Target, a YgiT-type zinc finger protein from Pseudomonadota: MESHEQEAAVCSNCGSPKLEWARVRSAFWHQDTLVVVEDIPALVCDKCQERHYDDQTVVALDLMRGEGFPAEGATGELRVPVFAFGHRARPKVES

Starting binder, a 77-residue minibinder: LPLYRFRVYIDDFETMEAVTAIVTEGEFDAFVNRELPPAAARRAKRARDSLIAKPDEPNAIEFNEGGYEVTVRRLKN

Computed backbone of the complex, before any changes:
Amino acid sequence: MESHEQEAAVCSNCGSPKLEWARVRSAFWHQDTLVVVEDIPALVCDKCQERHYDDQTVVALDLMRGEGFPAEGATGELRVPVFAFGHRARPKVES
Amino acid sequence: LPLYRFRVYIDDFETMEAVTAIVTEGEFDAFVNRELPPAAARRAKRARDSLIAKPDEPNAIEFNEGGYEVTVRRLKN
Repeated sequence: MESHEQEAAVCSNCGSPKLEWARVRSAFWHQDTLVVVEDIPALVCDKCQERHYDDQTVVALDLMRGEGFPAEGATGELRVPVFAFGHRARPKVES
Repeated sequence: LPLYRFRVYIDDFETMEAVTAIVTEGEFDAFVNRELPPAAARRAKRARDSLIAKPDEPNAIEFNEGGYEVTVRRLKN
């Protein structure tokens, strides 16, 4: 592994030289569905959290988007509660 | 002269919609100004500039700004 290539990177947003390698999650809309891709390798700015993907990673993400995230490829599901603004939960009745 | 094309992905978490387009360097400003509020559009343009300046480095940048998840990807010719 050649380390010199990584030392030249700076954040495109804030100019920070501290980009750290991490595995990240990203969320996308696909049609009317929220899709999460996890475990994505990225260089992440420690100040503003901007993510920088190499060519291999972006090609894989683009392929997943182009194929429409087929359900047979999913490795799991997240349950996501949705709240309307200003809608309050009723007080719980204790047993 | 436009040297690159870009694929831009915009996931709008306020409207629950996604937009994608392939744009040239010349079309980029008009596209992001139309699809994004000013702060997110400025950030997308910085991402585009960084991708142009570093052709051998990461070819996509993703950020969140104001409820918009945006990915700017440089395409190969």

The site centres on two stretches of target strand, S26 to W29 and E50 to Y53, flanked by a helix carrying D55, V58, D62 and R65 and a loop carrying S12 and N13. The binder's third strand (N59 to E62) pairs with target R51 and Y53 through backbone hydrogen bonds. Its first strand reaches target F28, W29, D62 and R65, and its second helix meets the loop.

All structures and binding effects here come from computation, and none has been measured experimentally. Each variant is built on and compared with the reference, meaning the best design so far, initially the starting binder. Changes are always in the binder, and target residues are labelled as such.

F13T+E62K makes predicted binding much weaker, and no reliable complex emerges. In the reference, binder F13 lies against target A27, W29 and L34, while binder E62 hydrogen bonds to target S26 and Y53 and forms a salt bridge with target R51. Threonine offers far less hydrophobic surface, and lysine would bring a positive charge up to that arginine. Either could be responsible.

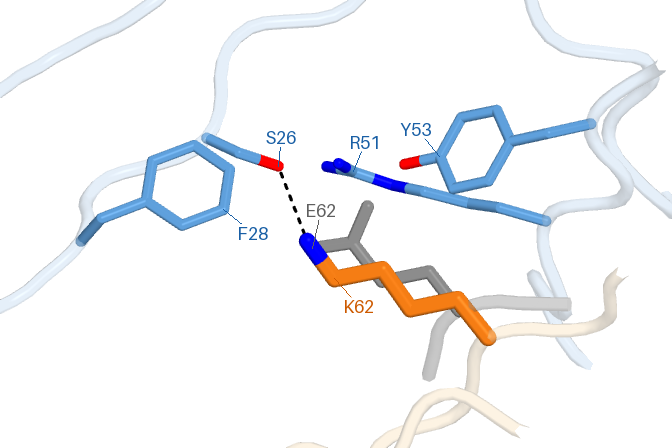
E62K near target S26, F28, R51 and Y53, with the old side chain in gray, the new one in orange and target residues in blue. Throughout, dashed lines are the polar contacts of just the one model drawn; only those that persist from model to model count as bonds in the text.

R43N+E57Y+A60Y gives a large predicted loss, again without a dependable binding mode. Binder R43 normally rests against target N13, and E57 has no lasting contact. Binder A60 sits in the paired strand with its methyl group against target Y53 and V58. A tyrosine may be too big for that space, though the variant cannot separate this from the other changes.

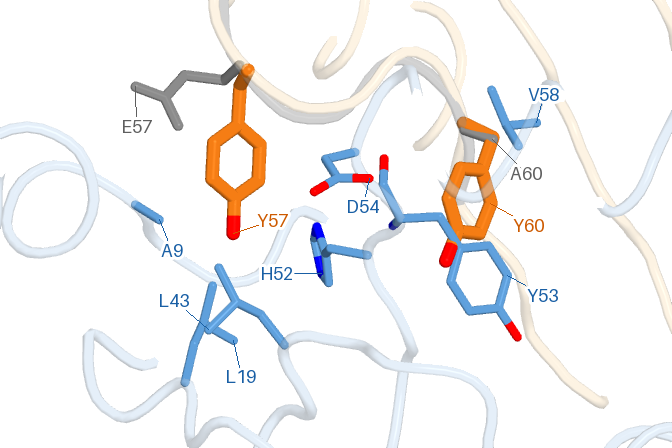
E57Y and A60Y laid onto the earlier design's pose, near target H52, Y53, D54 and V58.

With R43T+R46I, predicted affinity is far lower and the binder's placement becomes uncertain. Both arginines belong to the second helix and meet target N13, R43 by side-chain packing and R46 by a hydrogen bond. The replacements are shorter and beta-branched, and isoleucine has no side-chain donor, so the helix plausibly loses its hold on the target loop.

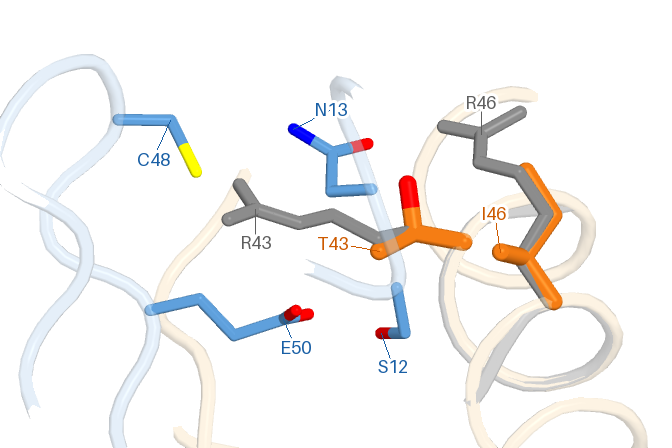
R43T and R46I laid onto the earlier design's pose, near target S12, N13, C48 and E50.

R43S+A60W is also a large predicted loss, with no convincing docked structure. Serine probably cannot reach target N13 as arginine does, and tryptophan would need much more room than alanine beside target Y53 and V58. Crowding there could pull the paired strands apart.

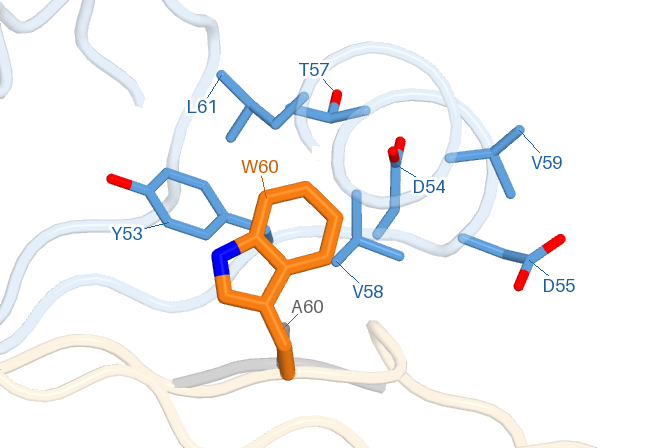
A60W laid onto the earlier design's pose, near target Y53, D54, D55 and V58.

For E17I+R43D+K54Y, predicted binding is far weaker and the complex is not reliably placed. Binder E17 only grazes target W29, and binder K54 only skims target A8 to V10. R43 has the most substantial contact of the three, which makes the short, acidic aspartate the natural suspect, although it is not isolated here.

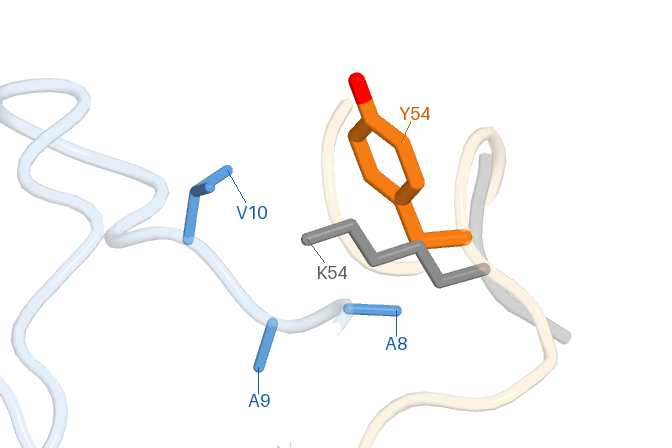
K54Y laid onto the earlier design's pose, near target A8, A9 and V10.

E57R gives a predicted gain and becomes the reference. The glutamate has no persistent partner, whereas the arginine comes lightly into contact with target E7 and D54. No salt bridge appears, so the likely benefit is general electrostatics: a positive charge replaces a negative one beside an acidic part of the target.

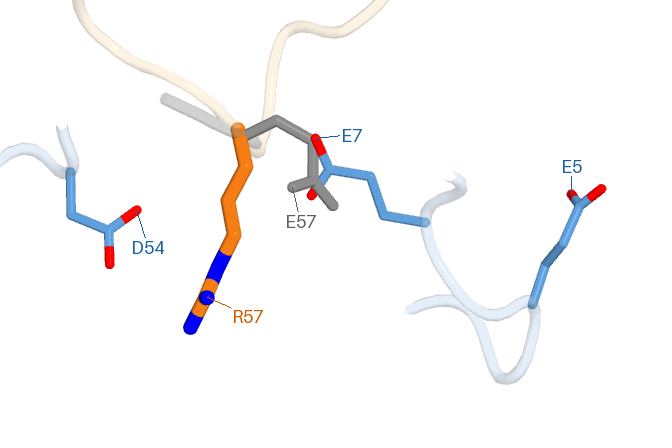
E57R near target E5, E7 and D54.

F13I+A60G lowers predicted affinity. Isoleucine only brushes target W29, where the phenylalanine covered target A27, W29 and L34. Glycine keeps the backbone hydrogen bonding to target Y53 but gives up alanine's side-chain contact with target Y53 and V58. Binder R7 and P58 settle against target D62 and Y53 respectively, apparently without making up the difference. Both changes remove hydrophobic contact, and either may account for the loss.

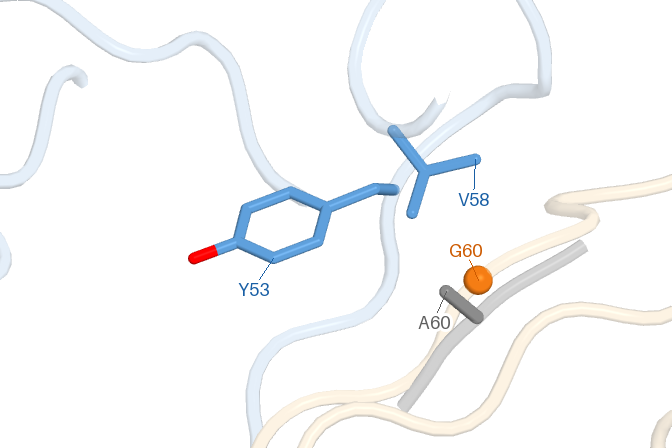
A60G near target Y53 and V58.

D11H+A60I+E62L makes predicted binding much weaker, leaving no trustworthy complex to inspect. Histidine replaces an aspartate that hydrogen bonds to the backbone of target W29 and pairs with target R65. Isoleucine adds bulk at binder position 60. Leucine cannot reproduce the polar contacts of binder E62 with target S26, R51 and Y53. The blame cannot be divided among them.

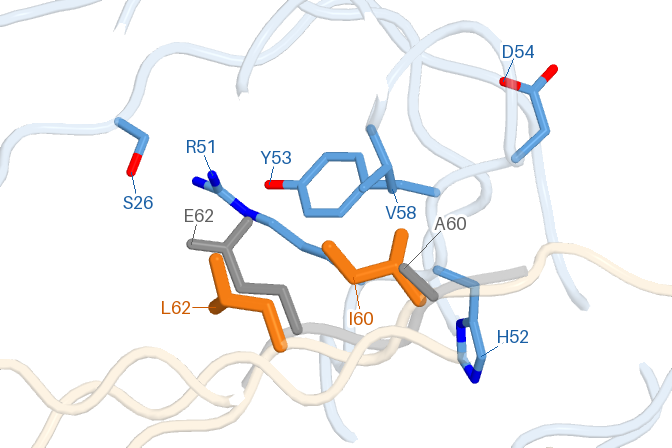
E62L and A60I near target S26, R51, H52, Y53, D54 and V58.

With D11S+M16R, predicted binding is stronger, and both changes are carried forward. Serine gives up the salt bridge to target R65, keeps the hydrogen bond to the target W29 backbone and nestles against target F28. Arginine lies along target W29 as methionine did, and its charged end could interact favorably with the indole ring.

The neighbors shift too. Binder Y9 trades its hydrogen bond to target D62 for one to the target W29 backbone and picks up target F28. Binder F13 gains a backbone hydrogen bond to target W29 while leaving target A27, and the salt bridge from binder E62 to target R51 drops out. A closer fit around target F28 and W29 may explain the gain, but the credit belongs to the pair.

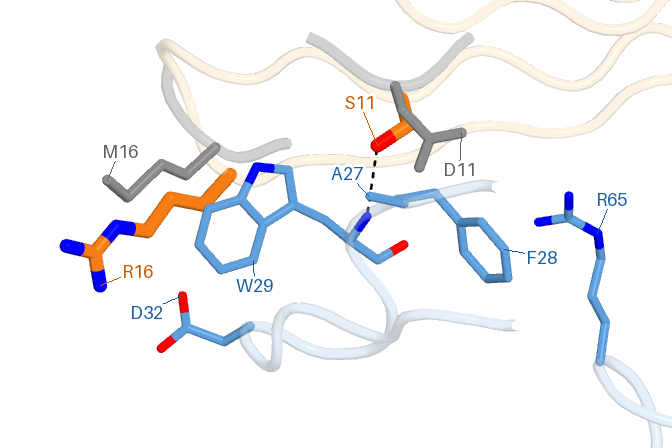
D11S and M16R near target A27, F28, W29, D32 and R65.

Y9K+R43L brings a large predicted loss and no well-defined complex. Binder Y9 now touches target F28, W29 and R65, and a lysine would put like charge beside that arginine. Leucine meanwhile removes the long, polar side chain that meets target N13. Both are credible causes.

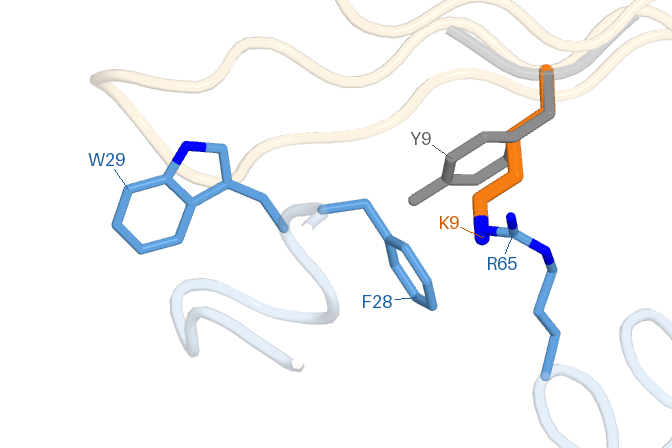
Y9K laid onto the earlier design's pose, near target F28, W29 and R65.

Predicted affinity is much lower for R16L+E17D+E69F. The direct contacts hardly explain it: leucine still lies against target W29, aspartate still grazes it, and phenylalanine stays at the fringe of target S26 and A27. The differences are mostly elsewhere. Binder S11 and F13 lose their hydrogen bonds to target W29, and binder Y9 leaves target R65, although binder E62 regains its salt bridge. This suggests that the fit around target W29 is sensitive to nearby changes.

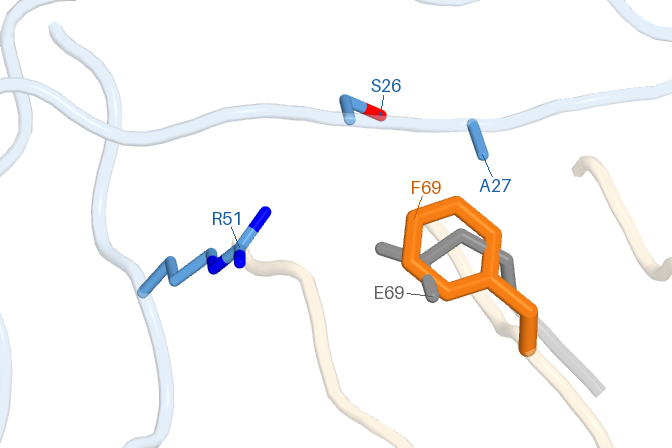
E69F near target S26, A27 and R51.

Y9E on its own is a large predicted loss. The glutamate forms a salt bridge with target R65, but it also sits close to target D62 and lacks the tyrosine's contacts with target F28 and W29. Repulsion from the aspartate, lost packing or both could outweigh the new ion pair.

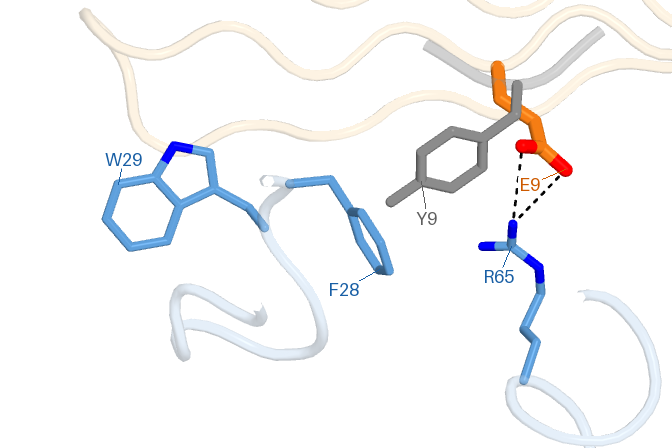
Y9E near target F28, W29 and R65.

Y9I leaves predicted binding about the same, so the reference keeps its tyrosine. Isoleucine stays against target R65 but gives up target F28 and the hydrogen bond to target W29, while binder E62 recovers its salt bridge with target R51. Those tyrosine contacts therefore look dispensable, which points to charge as the likelier problem with Y9E. An uncharged side chain with some hydrophobic bulk seems to be enough here.

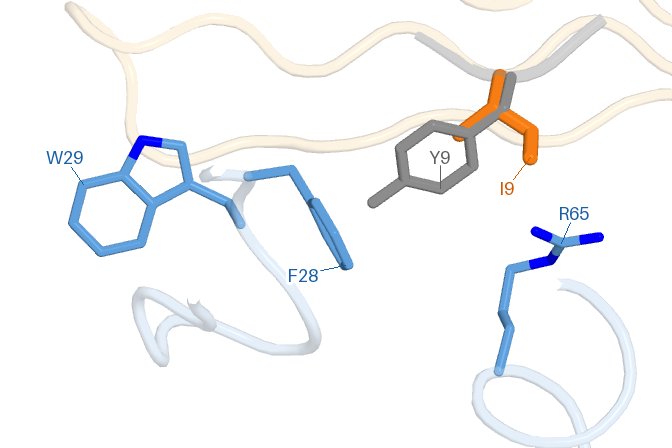
Y9I near target F28, W29 and R65.

R43E makes predicted binding far weaker, and the binder no longer has a reliable position on the target. This single change shows that position 43 matters more than its modest contact with target N13 would suggest. Glutamate is shorter than arginine and brings negative charge into the neighborhood of target E50, so lost reach and repulsion may both contribute. It also makes the earlier R43 replacements more suspect, without proving them responsible.

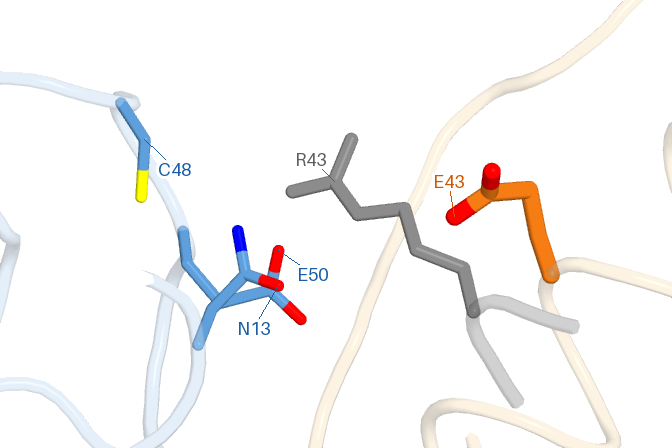
R43E near target N13, C48 and E50.

S11N+D56R+R57G comes out with much lower predicted affinity. Asparagine preserves the serine's contacts with target F28 and W29, the new arginine only skims target E5, and neither arginine nor glycine at position 57 has a lasting partner. Binder Y9 loses target F28 and W29, while binder K54 gains a hydrogen bond to the target V10 backbone and binder E62 regains its salt bridge. These contacts do not account for so large a loss. An altered loop shape or charge distribution is one possibility.

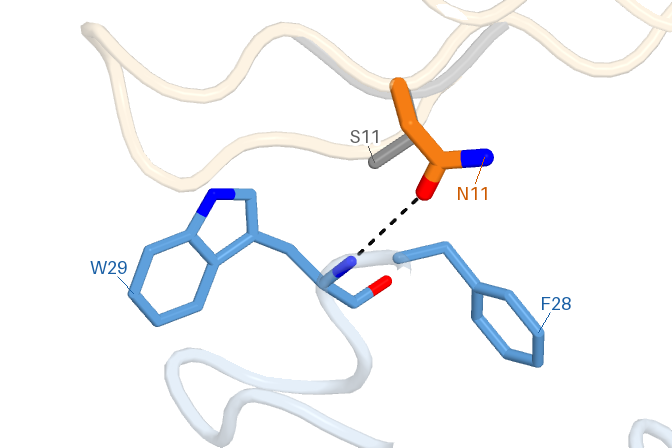
S11N near target F28 and W29.

E17R raises predicted affinity and joins the reference. Like the glutamate, the arginine makes only glancing contact with target W29. Binder Y9 returns to hydrogen bonding with target D62 and lets go of target F28 and W29. With no new direct contact at position 17, a reasonable inference is that the charge reversal suits this acidic target at longer range.

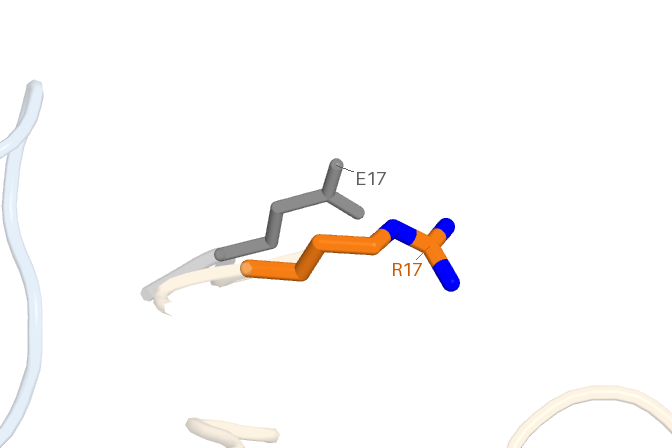
E17R, with no target residue close enough to be drawn.

K54T+E69N+R73I is a predicted gain, and all three changes enter the reference. Threonine drops the lysine's faint contacts with target E7, A8 and V10. Asparagine remains peripheral, near target S26 to F28. Isoleucine keeps the contact with target V58 but gives up the arginine's salt bridge to target D62, and binder E62 again pairs with target R51. A hydrophobic partner may suit target V58, especially with binder R7 available for target D62, but no variant isolates any of these changes.

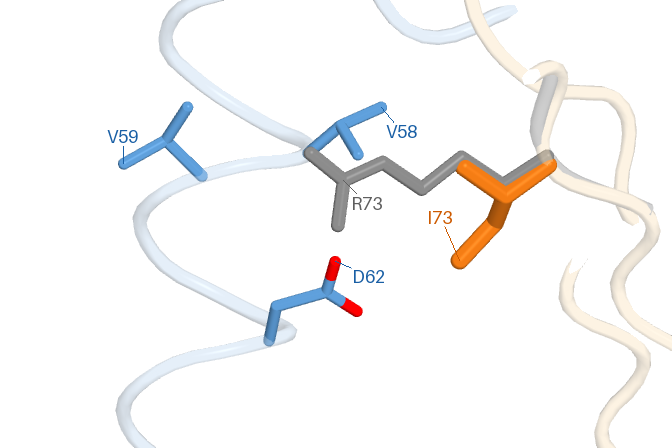
R73I near target V58, V59 and D62.

With R43K+E62R, predicted binding is much weaker and no dependable complex forms. Lysine keeps the positive charge near target N13 but lacks arginine's flat guanidinium group. Arginine at binder position 62 would face target R51, replacing a salt bridge with repulsion and disturbing the hydrogen bonds to target S26 and Y53. Since that could be enough to explain the loss, it remains open whether lysine can serve at position 43.

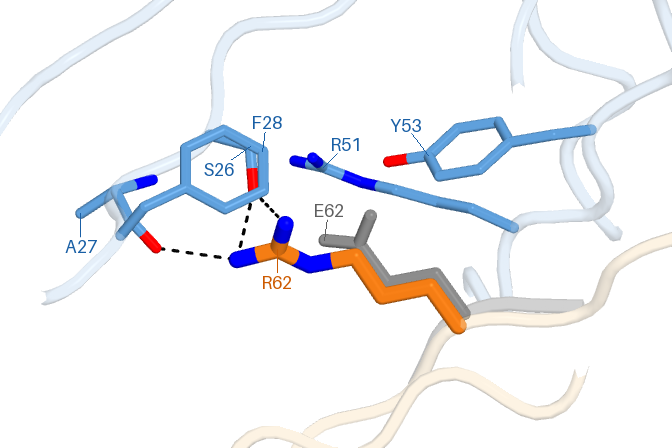
E62R near target S26, A27, F28, R51 and Y53.

The best design overall carries D11S+M16R+E17R+K54T+E57R+E69N+R73I. Its predicted binding is much stronger than that of the starting binder, and its interface is modelled with confidence.

Final sequence: LPLYRFRVYISDFETRRAVTAIVTEGEFDAFVNRELPPAAARRAKRARDSLIATPDRPNAIEFNEGGYNVTVIRLKN

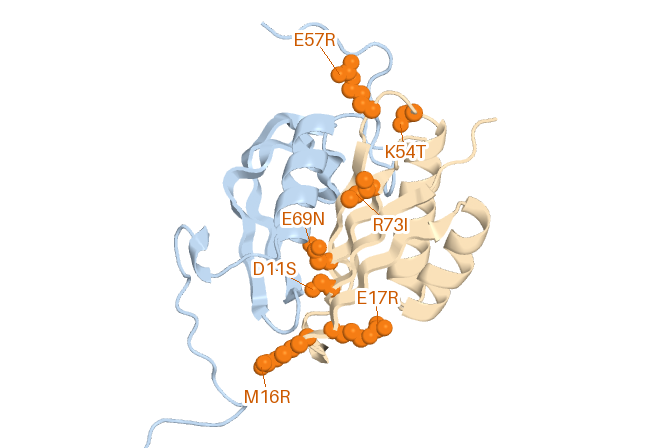
The whole final complex, with the target in pale blue, the binder in pale orange and the side chains that differ from the start as orange spheres.

For this target, the predictions favor keeping binder N59 to E62 paired with the target strand at R51 and Y53. Alanine appears to be the right size at binder position 60, and glutamate at 62 complements target S26, R51 and Y53. Every variant that replaces either has lower predicted affinity, though always alongside other changes. On the second helix, the predictions favor R43 against target N13, with R46 beside it.

Around target F28 and W29, the favored arrangement is a small polar S11, backbone hydrogen bonds from binder D12 and F13, and a long R16 along the tryptophan. Binder position 9 accepts tyrosine or isoleucine against target R65. The target helix is met by binder I73 at V58 and by binder R7 and K76 at the acidic D62 and D55. At the rim, arginine in place of glutamate at binder positions 17 and 57 each brings a predicted gain.

The clearest things to avoid, by these predictions, are glutamates at binder positions 9 and 43. The combined variants also argue, less firmly, against extra bulk or glycine at 60, a basic or hydrophobic residue at 62, and a smaller side chain at 13.